# Editing a minibinder against a Roseibium cupin domain-containing protein

The target, a cupin domain-containing protein from Roseibium: MNRPLRRKRTPWFARLTAGILMLLCAATLPGHATEATAIPAEKPDAPTAVTAPASAPSGASYEKVHEVFSGDKTVSGEKITFPQKDASVRAIVVTLEPGEATAWHRHGAPLFAYILQGEVTVFYEGIGEKVFRQGDGVMEAMAVTHQGRNTADGETRILAVFLLGDGRDALVPEDAPAKGPH

The starting minibinder, 69 residues long: EVEVTEEERRQFEQFIARYYGFDPDDRTPAYEKLLAAFIEAYKQYKISGDRELFMLYMQLIPSSRDAAQ

The site on the target combines a largely hydrophobic helical stretch (Trp12 to Leu24), a strand-and-loop region (Arg90 to His105) and a loop (Leu171 to Ala176). All structures and outcomes here come from computation, not measurement.

Each mutant is compared with the parent, meaning the best design so far. The first parent is the starting design, which has no reliably predicted position on the target.

## Helix 1 and the C-terminal tail

Should methionine in place of the binder's Arg18 go forward? No; it is predicted to undermine binding. The edit replaces a positive charge on helix 1 with a neutral, flexible side chain. Neither design can be placed reliably on the target, so contacts cannot explain the loss.

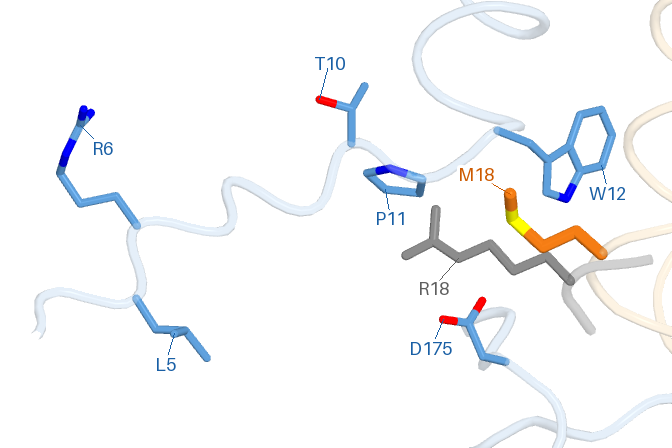
Methionine in place of Arg18 near target Arg6, Trp12 and Asp175, with the old side chain gray, the new one orange and target residues blue. Throughout, dashed lines are the polar contacts of just the one model drawn; some don't hold up in repeat predictions, and the text doesn't count them.

Would a mutant with isoleucine in place of Phe12 and histidine in place of Tyr19 beat the parent? Probably not; they are computed to be about even, and neither edit is kept. This mutant does take up a defined position. Its Ile12 makes no lasting contact, while His19 forms a backbone-to-backbone hydrogen bond with target Trp104, rests against Pro173 and Glu174, and hydrogen-bonds to the Glu174 backbone. Plausible contacts alone do not guarantee a gain.

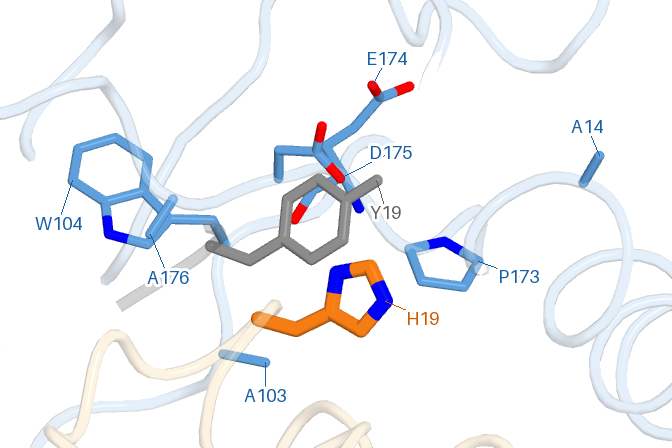
Histidine in place of Tyr19, with target Trp104, Pro173 and Glu174.

Is asparagine in place of Ser64 likely to strengthen binding? Yes, the prediction is for stronger binding, and this mutant becomes the parent. The binder now has a defined position, with Asn64 in its tail lying against target Gly99 and Glu100. An amide reaches farther than serine's hydroxyl and may suit this polar patch, though there are no reliable serine contacts for comparison.

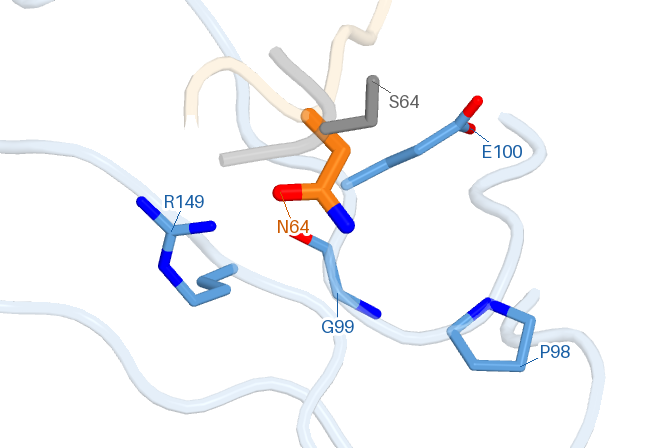
Asparagine in place of Ser64, with target Pro98, Gly99, Glu100 and Arg149.

## The binding face across the three helices

Tighter or looser binding with methionine in place of both Arg18 and Tyr20? Much looser, by prediction, so the parent stays. In the parent, Arg18 forms a salt bridge with target Asp175 and a backbone hydrogen bond with Ala176, while the binder's Tyr20 lies against target Thr102 and Ala103. The mutant has no dependable placement. Methionine offers neither a charge nor a ring, and either loss could matter, although the Arg18 edit is also unfavorable alone in the starting design.

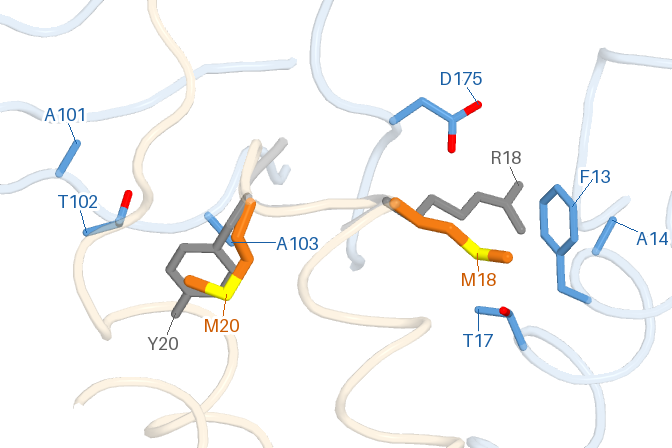
Methionine in place of Arg18 and Tyr20, overlaid on the parent's pose, with target Thr102, Ala103 and Asp175.

Should a mutant with phenylalanine in place of Tyr20 and tryptophan in place of Tyr45 bind worse than the parent? Yes, it is expected to, and it is set aside. The parent's Tyr45, on helix 2, touches target Leu24 and hydrogen-bonds to the backbone of Cys25. The edits put a bulkier ring there and remove the hydroxyl from Tyr20, next to target Thr102 and Ala103. The mutant's position becomes uncertain, and either edit could be responsible.

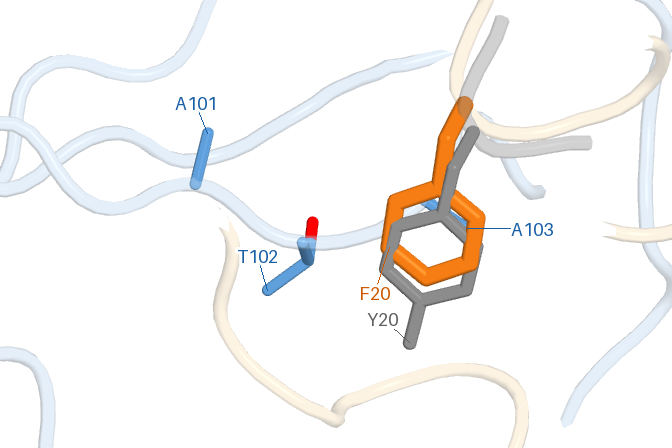
Phenylalanine in place of Tyr20, with target Ala101, Thr102 and Ala103.

Should glutamine in place of Tyr45 and leucine in place of Arg51 be carried forward? No; together they seem to undermine modelled binding severely. In the parent, Tyr45 meets target Leu24 and Cys25, and Arg51 on helix 3 also leans on that cysteine. The mutant finds no convincing position. Changing both residues may disturb their shared patch, but their effects cannot be separated.

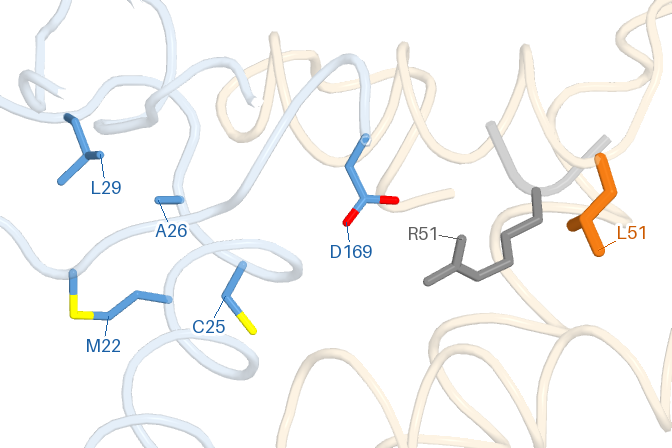
Leucine in place of Arg51, with target Met22, Cys25, Ala26 and Leu29.

If built, would a mutant with leucine in place of Phe15 and arginine in place of Ser63 outdo the parent? Probably not; it is predicted to fall far short and is dropped. The parent's Phe15 nestles against target Leu21 and Pro173, and its Ser63 shares a backbone hydrogen bond with target Ala101. No reliable complex emerges for the mutant. Leucine may underfill the ring's space, or the long, charged arginine may disrupt the backbone pairing.

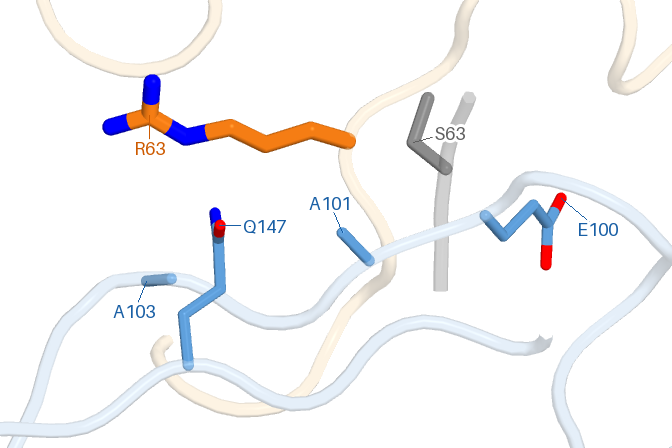
Arginine in place of Ser63, with target Glu100, Ala101, Ala103 and Gln147.

Are aspartate in place of Glu52 and arginine in place of Leu60 likely to strengthen binding? No, they greatly weaken predicted binding, and the parent stands. Its Glu52 forms a salt bridge with target Arg90, and its Leu60 sits among target Val94, Thr102 and Leu171. The mutant cannot be placed with confidence. Aspartate shortens the acid's reach and arginine brings charge to a mostly nonpolar patch, so either could account for the loss.

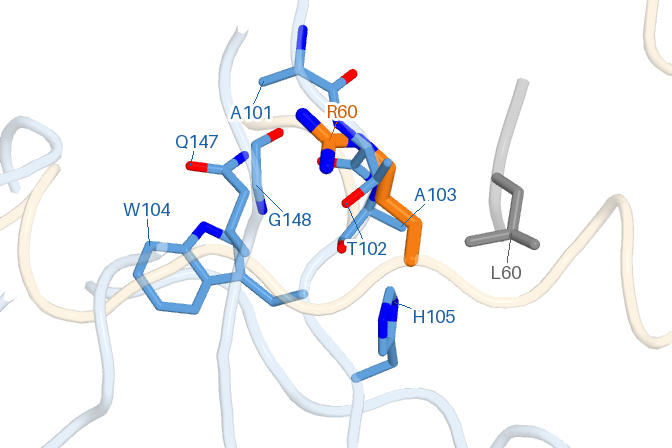
Arginine in place of Leu60, overlaid on the parent's pose, with target Thr102, Ala103, Trp104 and His105.

Tighter or looser with glutamate in place of Gln11 and histidine in place of Tyr19? Tighter, as computed, and both edits enter the parent. Gln11 lies against target Ile20, whereas Glu11 only grazes target Trp12. His19 retains tyrosine's backbone bond to target Trp104 and its packing against Pro173 and Glu174, but trades contact with Asp175 for a hydrogen bond to the Glu174 backbone.

The binder also shifts, drawing its Arg51 away from target Cys25 and its Leu60 from target Val94. The new hydrogen bond may help, but His19 brings no gain in its earlier pairing with Ile12, so neither edit can take sole credit.

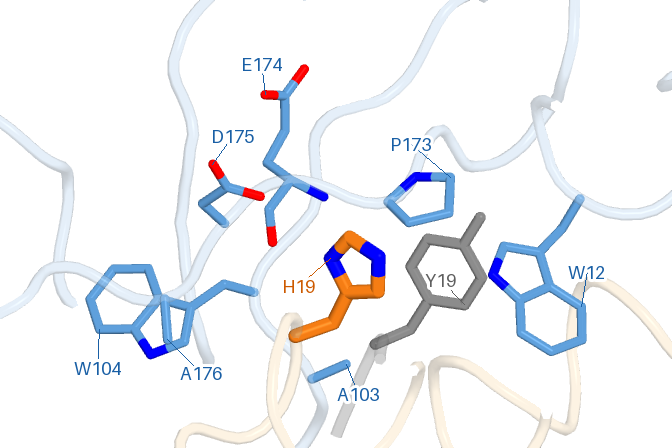
Histidine in place of Tyr19, with target Trp12, Trp104, Pro173, Glu174 and Asp175.

Should isoleucine in place of Tyr45 and histidine in place of Asn64 give worse binding than the parent's? Yes, far worse in the prediction, so neither is kept. Binder position 45 has no steady target contact in either design, and His64 touches target Gly99 and Glu100 just as asparagine does. The binder shifts, however, and its Leu60 loses contact with target Thr102. The cost may be indirect, since contacts at the edited positions do not explain it.

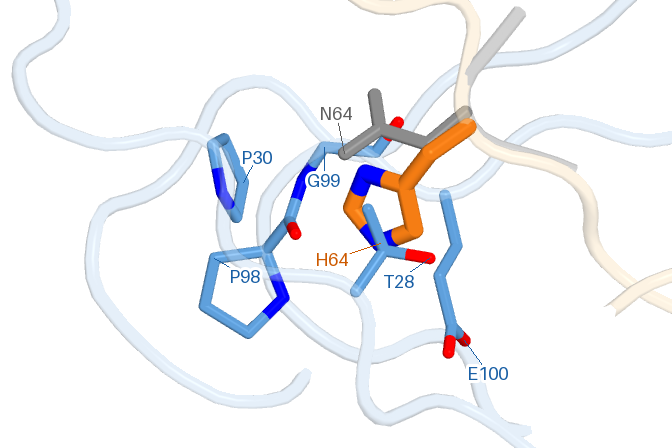
Histidine in place of Asn64, with the parent overlaid on the mutant's pose beside target Pro98, Gly99 and Glu100.

## Around target Ala103 and Leu171

Does valine in place of Gln59 belong in the design? Yes; it appears to boost modelled binding and joins the parent. Gln59, on helix 3, pairs its backbone with target Ala103, touches Leu171 and Pro173, and hydrogen-bonds to the Leu171 backbone. Val59 gives up that last bond, keeps the other contacts and adds packing against target His105 as the binder shifts. A compact nonpolar side chain may fit these surroundings well enough to outweigh a lost hydrogen bond.

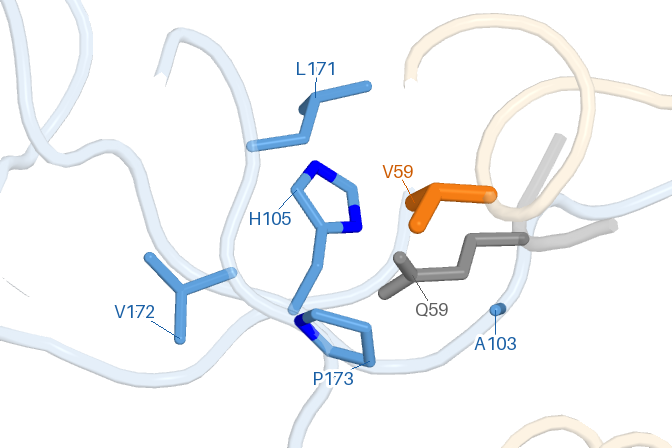
Valine in place of Gln59, with target Ala103, His105, Leu171 and Pro173.

Would phenylalanine in place of Tyr20, on its own, beat the parent? Probably not; its computed binding falls short, and tyrosine stays. Both rings rest on target Thr102 and Ala103, so the contacts leave the difference unexplained. Only the hydroxyl is removed, which suggests that it contributes, in keeping with both earlier mutants that replace this tyrosine.

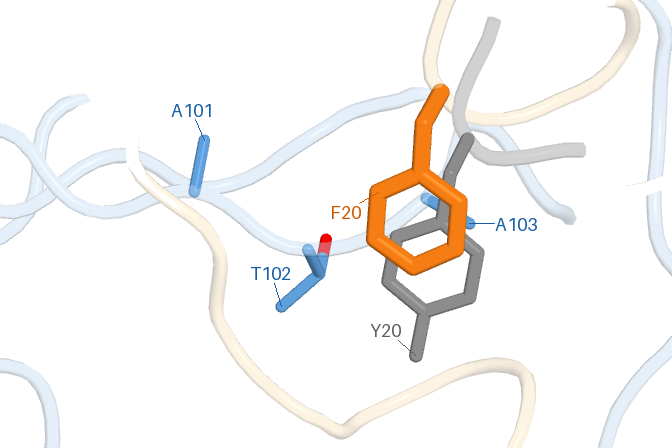
Phenylalanine in place of Tyr20, beside target Ala101, Thr102 and Ala103.

Are aspartate in place of Glu6 and isoleucine in place of Leu56 likely to strengthen binding? Yes, that is the prediction, and this mutant becomes the parent. Neither acid at binder position 6 holds a target contact. Leu56 touches target Arg90, Ile92, Phe162 and Leu171, while Ile56 retains only Leu171. Isoleucine branches closer to the backbone and might let helix 3 settle differently, but the contacts do not explain the gain, and neither edit is tested alone.

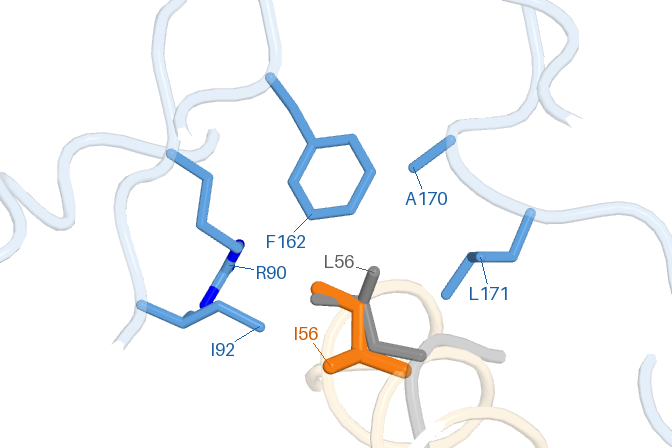
Isoleucine in place of Leu56, with target Arg90, Ile92, Phe162 and Leu171.

## The tail beside target Glu100

Tighter or looser with isoleucine in place of Arg65? Looser, as modelled, so arginine stays. Neither side chain engages the target steadily, but the neighbors change. Binder Asn64 leaves target Gly99 and gains a hydrogen bond to the Glu100 backbone, while binder Asp66 gains a salt bridge with target Arg149. A hydrophobic residue may be ill suited to this polar tail, though the contacts offer no clear cause.

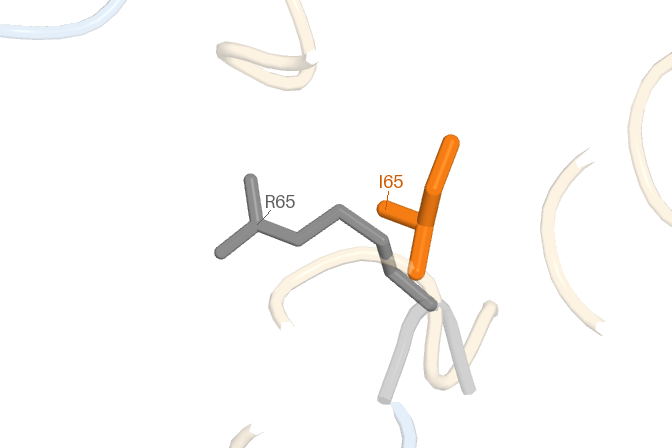
Isoleucine in place of Arg65, with no target residue near enough to be drawn.

Should a mutant with valine in place of Ser63 and aspartate in place of Ala68 bind worse than the parent? No, it is expected to bind about equally, and the parent is retained. Val63 preserves serine's backbone bond with target Ala101, an interaction that needs no side-chain hydroxyl. Binder position 68 has no lasting contact either way, and binder Pro62 picks up contact with target Val94 without evident benefit.

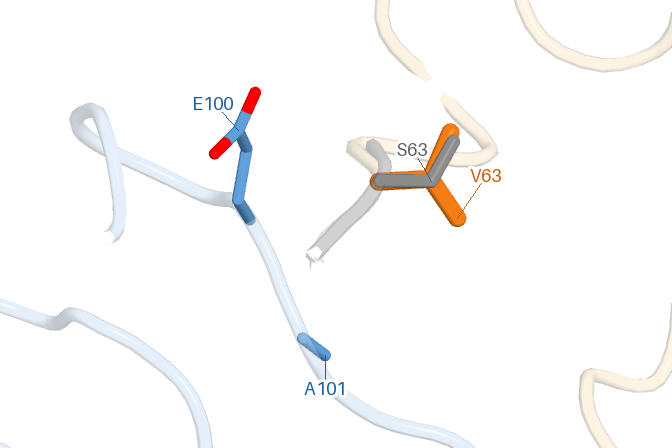
Valine in place of Ser63, with target Glu100 and Ala101.

## The interface as a whole

The best design overall: EVEVTDEERREFEQFIARHYGFDPDDRTPAYEKLLAAFIEAYKQYKISGDRELFMIYMVLIPSNRDAAQ

It carries aspartate in place of Glu6, glutamate in place of Gln11, histidine in place of Tyr19, isoleucine in place of Leu56, valine in place of Gln59 and asparagine in place of Ser64. Its predicted binding is far better than the starting design's, and its interface is modelled with confidence.

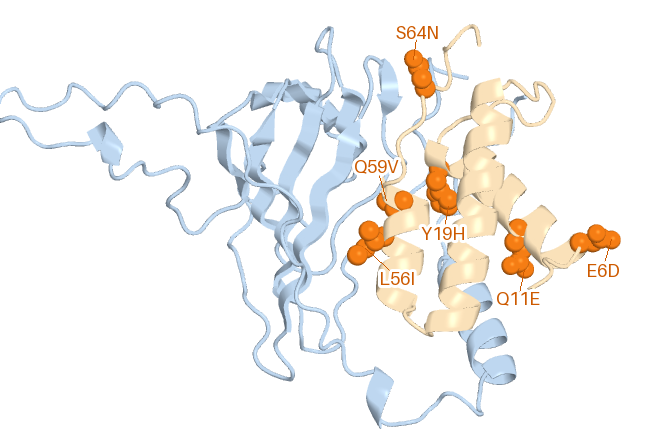
The whole final complex, with the target pale blue, the binder pale orange and the side chains that differ from the start as orange spheres.

The predictions favor a binder that pairs its backbone with the target's: binder positions 18, 19, 59 and 63 bond to target Ala176, Trp104, Ala103 and Ala101, respectively. On helix 1, they favor arginine at 18 opposite target Asp175, tyrosine at 20, and histidine at 19 together with glutamate at 11. Farther along, they favor compact, nonpolar valine at 59, isoleucine at 56 together with aspartate at 6, and asparagine at 64.

The favored design also covers the target's nonpolar surfaces. Binder Phe15, Phe54, Met55 and Met58 gather around target Phe13, binder Tyr42 and Tyr45 meet target Ile20, and binder Leu60 lies against target Val94, Thr102 and Leu171. The binder's acidic Asp50 and Glu52 pair with target Arg90. None of these positions is edited alone, so their individual importance is inferred.

The predictions argue against methionine at 18, phenylalanine at 20 and isoleucine at 65. On the less certain evidence of paired edits, they also discourage shrinking Phe15 or Glu52, replacing Tyr45 or Arg51, and putting arginine at 60 or 63 or histidine at 64.